The target is the protein component of ribonuclease P from Bacillota, part of the enzyme that trims the 5′ ends of precursor tRNAs.

Target sequence: MVPFFRNRGFKLDNRLKKEKDFSRVLKKGEKVYTDSLTLVMMPEKETKVGYAVGKRHGKSVQRNRVKRLLRESFRSFKLKDAQNFFFVIIPKVKEEYSYDKFVKDLGYAFKRKGLI

The binder is a 121-residue nanobody, numbered sequentially rather than by an antibody scheme.

Starting sequence: QVQLQESGGGLVQAGGSLRLSCAASGRTDDIFSTGWYRQAPGKERELVATIFNNGYTKYADSVRGRFTIARDNAKNTVYLQMNSLNPEDTAVYYCNALAFNPETLSFDDYWGQGTQVTVSS

Co-folded model of the target and the binder:
Amino acid sequence: MVPFFRNRGFKLDNRLKKEKDFSRVLKKGEKVYTDSLTLVMMPEKETKVGYAVGKRHGKSVQRNRVKRLLRESFRSFKLKDAQNFFFVIIPKVKEEYSYDKFVKDLGYAFKRKGLI
Amino acid sequence: QVQLQESGGGLVQAGGSLRLSCAASGRTDDIFSTGWYRQAPGKERELVATIFNNGYTKYADSVRGRFTIARDNAKNTVYLQMNSLNPEDTAVYYCNALAFNPETLSFDDYWGQGTQVTVSS
């Protein structure tokens, strides 16, 4: 049994990676709008998460930081196991990005959709 | 990969109406949202209205109830109907499209050249 926090880097890759999957989720998925991000979600057979961070959010260092904050914010939740989703998280462009703000807004979105 | 062309701006008396159009061409299937921004002299560009690919709309508080954003999918055109115009609405209006870029798995902004709206008292 792998310790819950020791081997996070070796857990299953839950990253949404295929352009077709992004496109399908973005076109057909249900959207929840918050102050810091938009969560798009679509029922699927397994849970995967994509982080739509690009040039709008800054240069490479800043983009990587925003992705890390979003990834850590998403991982802070234990979602109900009854249903799996593809998620795409679209952060709004801001002067500053905050882990706490992303957690607050993701929590709002998950609660609104009954996932926590 | 998306081109936007605005039209419909001009001079109008206070209390009047104008309809702006934003025609999109290129890879329009990737558009996630289309919106209107405006910039008055000496001020920062501000959001006016947005319509998303699922039809959901958002408006700035200053225009709610007076402006309506709508999309004609057959023409790939988004309209901004501006009613009850007042001098504070005077600005250059820009169309913006937020489109998914499948090569980067992220979004790019596309902008029109802008169209002047002038509301005289």

The target site combines helical residues such as Glu19, Phe22, Leu26 and Arg56, strand residues such as Lys31, Tyr33 and Ile90, and loop residues such as Lys17 and Ala52. All structures and binding effects here are computed predictions, not measurements. Each trial is compared with the parent sequence, the best design up to that point.

Trial 1 changes binder Asp29 to Ser in CDR1 and Phe107 to Leu in CDR3. Asp29 grazes target Lys27, while Phe107 lies against Leu26, Ala52 and Ile90. The variant is predicted to outperform the parent, and both replacements are carried forward. Ser29 still grazes Lys27, and Leu107 keeps Ile90 while its backbone hydrogen-bonds to Arg56. Elsewhere, binder Asn53 gains a hydrogen bond to target Lys31, Phe100 reaches Glu19 and Ser106 meets Ala52, although Asp109 loses its salt bridge to Arg56. The smaller leucine may let CDR3 settle differently, but this trial cannot separate the two replacements.

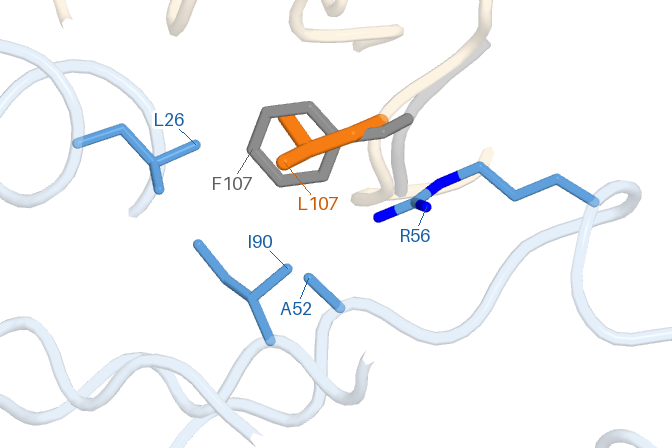
Phe107 to Leu near target Leu26, Ala52, Arg56 and Ile90, with the old side chain gray, the new one orange and target residues blue. Dashes in these pictures mark polar contacts in a single prediction; the text goes by what most predictions agree on, which may be fewer bonds.

Trial 2 changes Leu105 to Asn in CDR3, where the leucine rests against target Lys17, Glu19 and Phe22. With this replacement applied, predicted binding weakens. Asn105 hydrogen-bonds to the Lys17 backbone and still touches Phe22, but loses Glu19. The new bond probably does not repay the lost nonpolar packing.

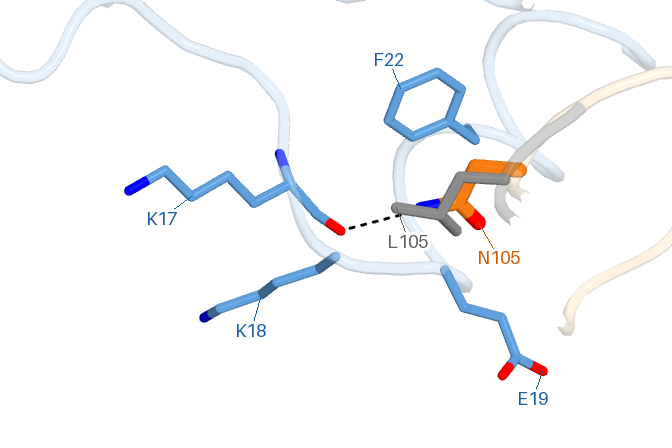
Leu105 to Asn beside target Lys17, Lys18, Glu19 and Phe22.

Trial 3 changes Leu107 to Gly, removing the side chain that meets target Ile90 from the residue whose backbone bonds to Arg56. The modeled complex seems far more loosely bound, and no reliable binding arrangement emerges. Glycine likely leaves a gap at Ile90 and makes the loop more flexible.

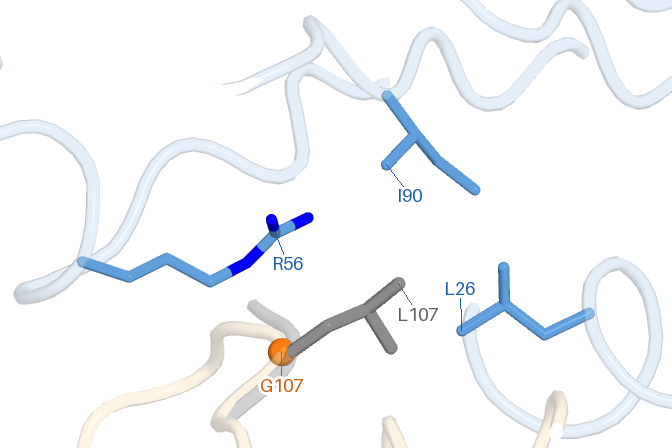
Leu107 to Gly, laid onto the parent's pose, near target Leu26, Arg56 and Ile90.

Trial 4 changes Phe52 to Tyr in CDR2 and Leu107 to Phe. Phe52 sits against target Tyr33, and Leu107 contacts Ile90 and Arg56. With both in place, the binder is predicted to fall far short of the parent. Tyr52 keeps Tyr33, while Phe107 touches Leu26, Ala52 and Ile90 without the bond to Arg56. Binder Phe100 loses Glu19 and Ser106 loses Ala52, suggesting a shifted CDR3, though either replacement could contribute.

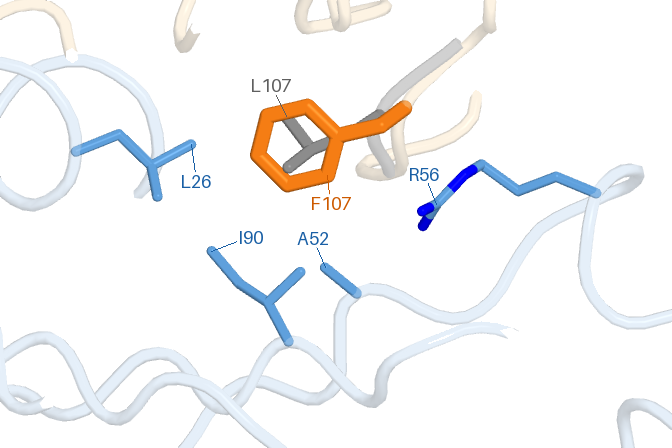
Leu107 to Phe among target Leu26, Ala52, Arg56 and Ile90.

Trial 5 makes two changes in CDR1, Ser29 to Gln and Asp30 to Trp. Both original residues only brush target Lys27. The computed outcome is a decline in binding. Gln29 finds no lasting partner, and Trp30 leans on Ser23. A small polar residue may offer the large ring little reward, and removing an acid near Lys27 may also cost something.

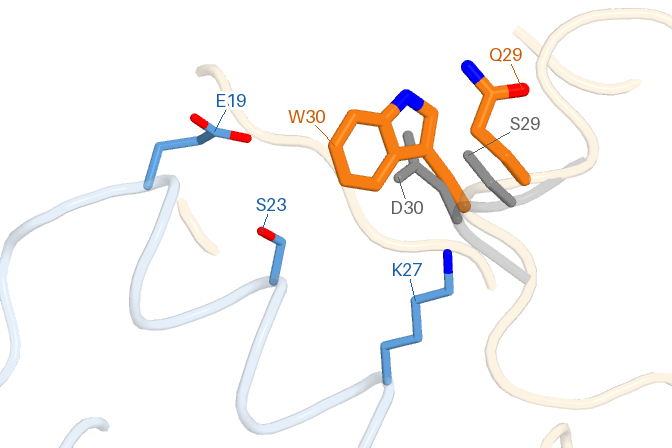
Ser29 to Gln and Asp30 to Trp near target Glu19, Ser23 and Lys27.

Trial 6 changes Ser29 to Trp and, in CDR3, Ser106 to Val. The first serine skims target Lys27 and the second touches Ala52. When the pair is modeled, the complex is strongly destabilized, and the binder cannot be placed with confidence. Both replacements add nonpolar bulk, and either might crowd the interface.

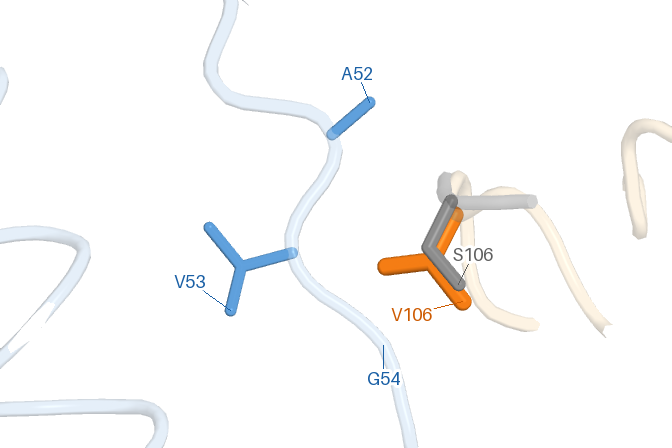
Ser106 to Val beside target Ala52, Val53 and Gly54.

Trial 7 assesses Phe32 to Leu in CDR1, where the ring nestles among target Leu26, Lys31, Val40 and Ile90. The variant is predicted to underperform the parent by a wide margin, and its position on the target is uncertain. Leucine is also hydrophobic, so this patch probably needs the reach and flat face of the ring.

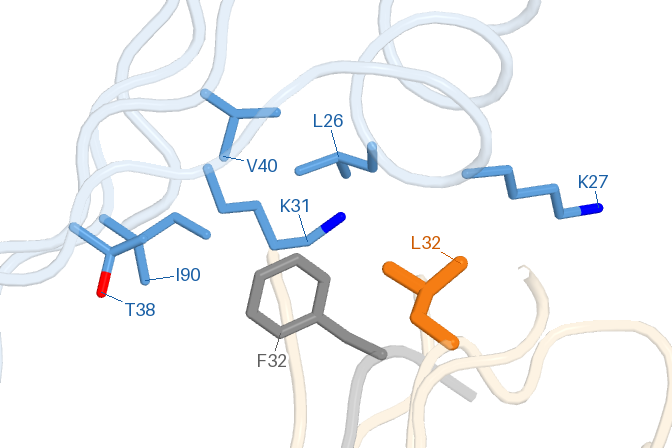
Phe32 to Leu among target Leu26, Lys31, Val40 and Ile90.

Trial 8 changes Leu98 to Gly and Ser106 to Tyr, both in CDR3. Leu98 lies along target Arg56, and Ser106 adjoins Ala52. Applying both is expected to weaken binding sharply, and no dependable pose results. Lost packing at position 98, crowding at 106, or both could be responsible.

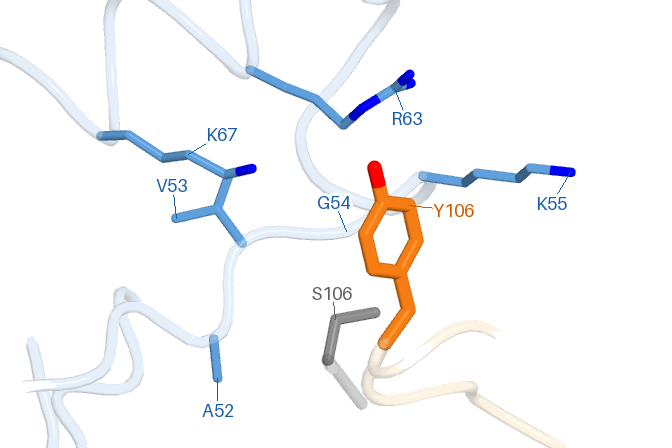
Ser106 to Tyr, laid onto the parent's pose, near target Ala52, Val53, Gly54 and Lys55.

Trial 9 changes Leu98 to Tyr, again at the contact with target Arg56. The complex seems much less tightly bound in the prediction, with no well-defined arrangement. Aromatic rings often stack against arginine, but this position may lack room for one.

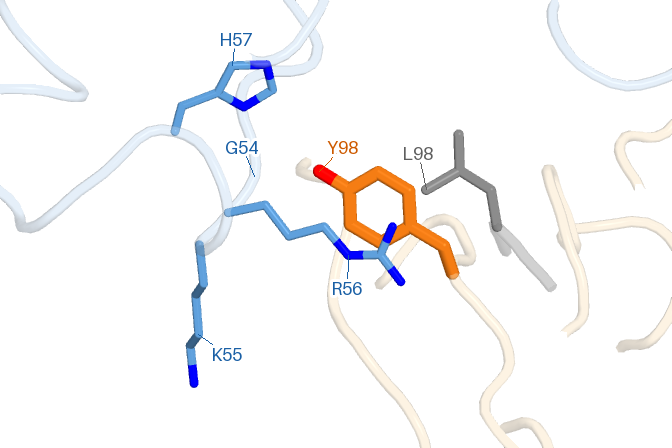
Leu98 to Tyr near target Gly54, Lys55, Arg56 and His57.

Trial 10 changes Tyr56 to Met in CDR2, where the tyrosine rests on target Tyr33. With methionine in place, the binder appears to match the parent in predicted binding, and the parent is retained. Met56 also lies against Tyr33, suggesting that this contact needs nonpolar surface more than a ring or hydroxyl.

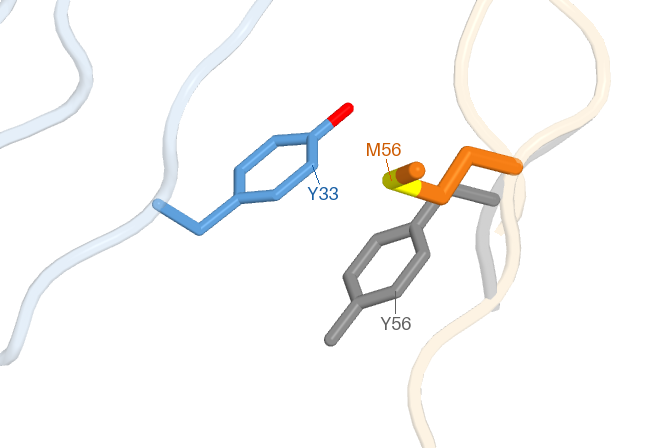
Tyr56 to Met against target Tyr33.

Trial 11 makes a single change, Ser106 to Leu, next to target Ala52. The predicted outcome is a steep decline, and the model offers no trustworthy placement. Space beside this target loop is probably tight, which would also fit the losses in the paired trials containing Val106 or Tyr106.

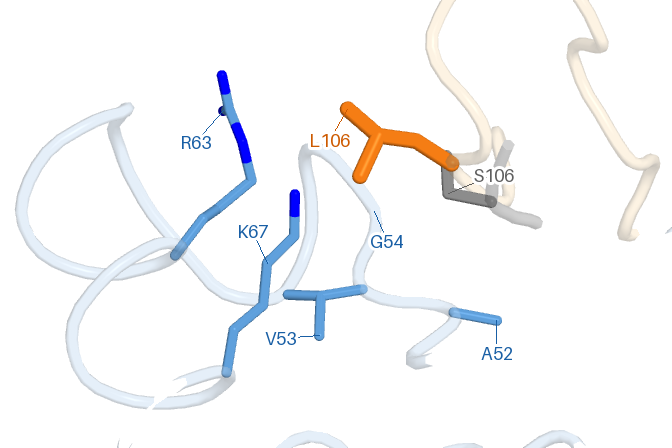
Ser106 to Leu near target Ala52, Val53, Gly54, Arg63 and Lys67.

Trial 12 changes Leu105 to Trp and Ser106 to Ala. The leucine contacts target Lys17, Glu19 and Phe22, and the serine contacts Ala52. Modeled together, the replacements greatly destabilize the complex and leave its geometry unresolved. Tryptophan may be too large, or the serine hydroxyl may matter; this pair cannot distinguish the two.

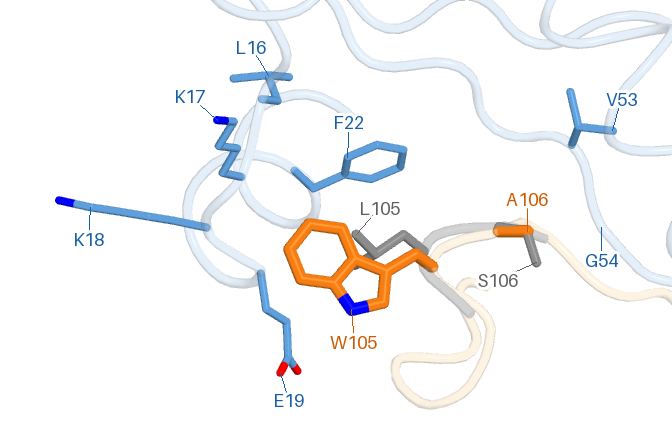
Leu105 to Trp and Ser106 to Ala near target Lys17, Glu19, Phe22, Val53 and Gly54.

Trial 13 assesses Leu105 to Gly, deleting the side chain that covers target Lys17, Glu19 and Phe22. The binder is predicted to perform far below the parent and has no convincing docked position. As with asparagine, lost hydrophobic contact is a likely cause, here perhaps compounded by loop flexibility.

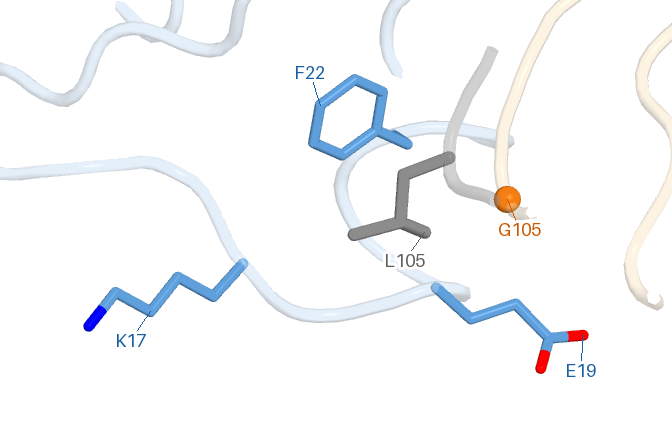
Leu105 to Gly, laid onto the parent's pose, near target Lys17, Glu19 and Phe22.

Trial 14 changes Asn53 to Glu in CDR2 and Leu98 to Met. Asn53 hydrogen-bonds to target Lys31 and the Leu26 backbone, while Leu98 flanks Arg56. With these applied, computed binding weakens greatly and the pose becomes uncertain. Glutamate complements lysine in charge, but it is longer than asparagine and its side chain cannot donate a hydrogen bond. Met98 could equally be the cause.

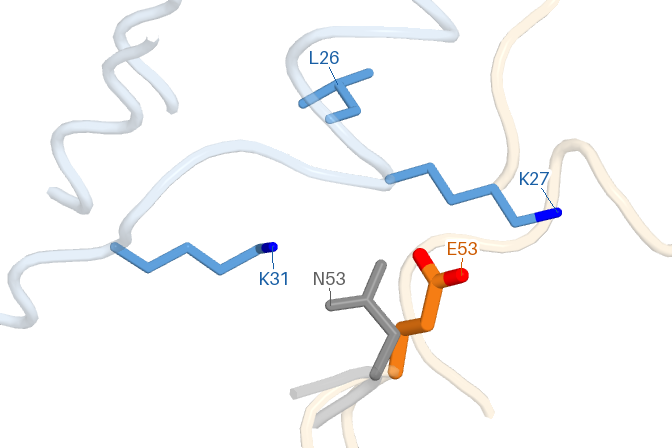
Asn53 to Glu near target Leu26, Lys27 and Lys31.

Trial 15 changes Leu105 to Trp alone, at the patch formed by target Lys17, Glu19 and Phe22. The modeled complex seems far more loosely bound. Trp105 keeps those neighbors and adds Lys18. Binder Asp30 gains a salt bridge to Lys27, and Ser106 trades Ala52 for a hydrogen bond to the Gly54 backbone. These contacts do not explain the loss, though the bulky ring may strain the loop. Trp105 could therefore account for trial 12 without any harm from Ala106.

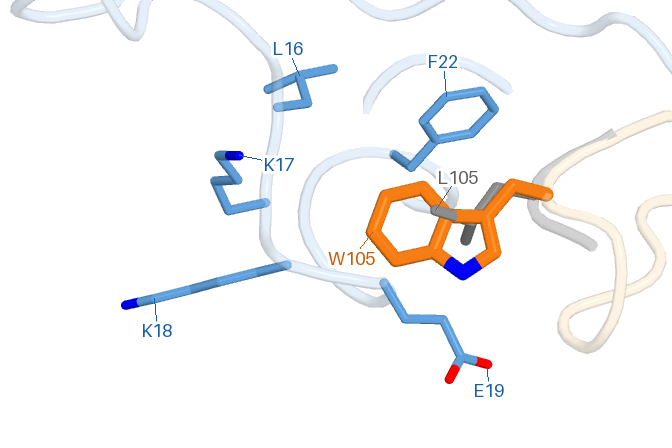
Leu105 to Trp beside target Leu16, Lys17, Lys18, Glu19 and Phe22.

Trial 16 changes Leu98 to Phe, alongside target Arg56. With this ring in place, the binder is predicted to bind much less well than the parent, and no credible pose is found. Since tyrosine fares similarly, ring bulk or shape is a likelier obstacle than the hydroxyl.

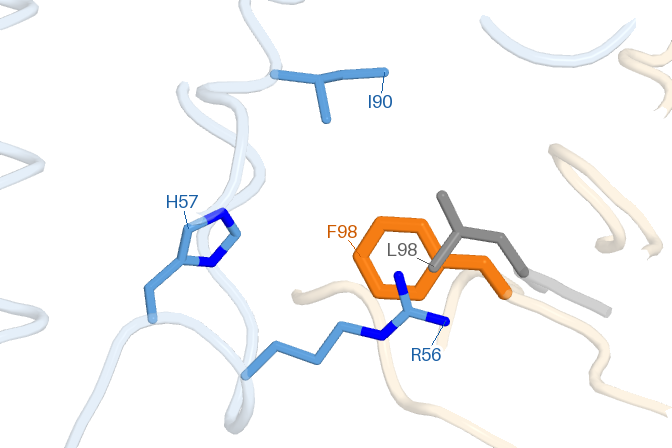
Leu98 to Phe near target Arg56, His57 and Ile90.

Trial 17 changes only Leu107 to Phe, where the leucine touches target Ile90 and bonds through its backbone to Arg56. The predicted outcome is a decline. Phe107 contacts Leu26, Ala52 and Ile90 but lacks the Arg56 bond. Binder Phe32 also loses Val40, Asn53 loses its bond to Lys31, and Phe100 loses Glu19, so the ring seems to disturb the wider fit. This supports a role for Leu107 in trial 1 and suggests that Tyr52 deepens the loss in trial 4.

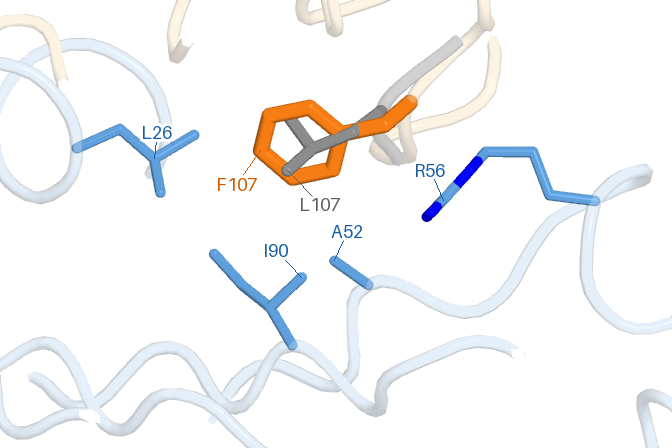
Leu107 to Phe beside target Leu26, Ala52, Arg56 and Ile90.

Trial 18 changes Asn54 to Asp in CDR2, where the asparagine lies against target Lys31 and hydrogen-bonds to Tyr33. When this is modeled, the complex is stabilized, and the replacement is carried forward. Asp54 keeps both contacts. Binder Asp109 regains its salt bridge to Arg56, while Ser106 leaves Ala52 and Leu107 loses its backbone bond. A negative charge in nearly the same shape plausibly suits this lysine-rich surface.

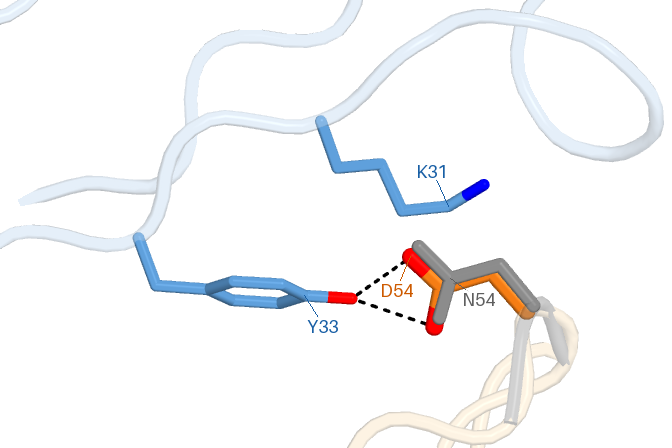
Asn54 to Asp beside target Lys31 and Tyr33.

The best design overall combines Asp29 to Ser, Asn54 to Asp and Phe107 to Leu. It is predicted to bind better than the starting nanobody, with a confidently modeled interface.

Final sequence: QVQLQESGGGLVQAGGSLRLSCAASGRTSDIFSTGWYRQAPGKERELVATIFNDGYTKYADSVRGRFTIARDNAKNTVYLQMNSLNPEDTAVYYCNALAFNPETLSLDDYWGQGTQVTVSS

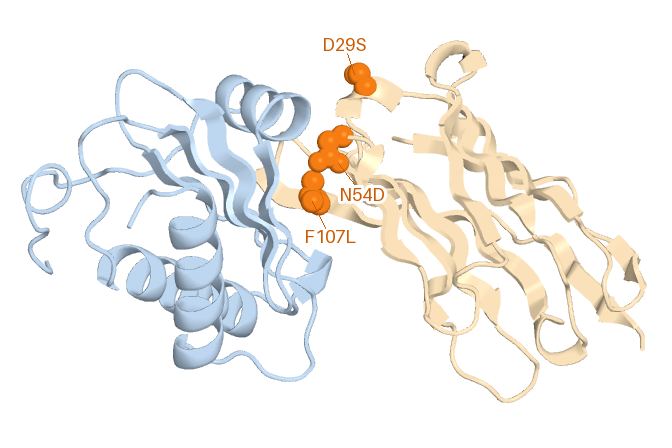
The final complex, with the target pale blue, the binder pale orange and side chains that differ from the start as orange spheres.

For this target, the predictions favor closely fitted hydrophobic side chains bordered by polar and acidic ones. Binder position 32 suits a phenylalanine against target Leu26, Lys31, Val40 and Ile90. Leucine is preferred at 98 beside Arg56, at 105 beside Phe22 and at 107 beside Ile90. Binder Phe100 and Pro102 cover the helix around Glu19, though neither is varied. Target Tyr33 is met by binder Phe52 and by either tyrosine or methionine at 56. The polar contacts come from binder Asn53 with Lys31 and the Leu26 backbone, Asp54 with Tyr33, and Asp109 with Arg56.

The predictions disfavor rings at binder positions 98, 105 and 107, glycine at 105 or 107, asparagine at 105, leucine at 32 and added bulk at 106. Larger residues at 29 and 30, tyrosine at 52 and glutamate at 53 appear only in unfavorable pairs, so their individual effects are less certain. Extra contacts alone do not ensure better predicted binding, and side chains that preserve the fit of the surrounding loops fare best.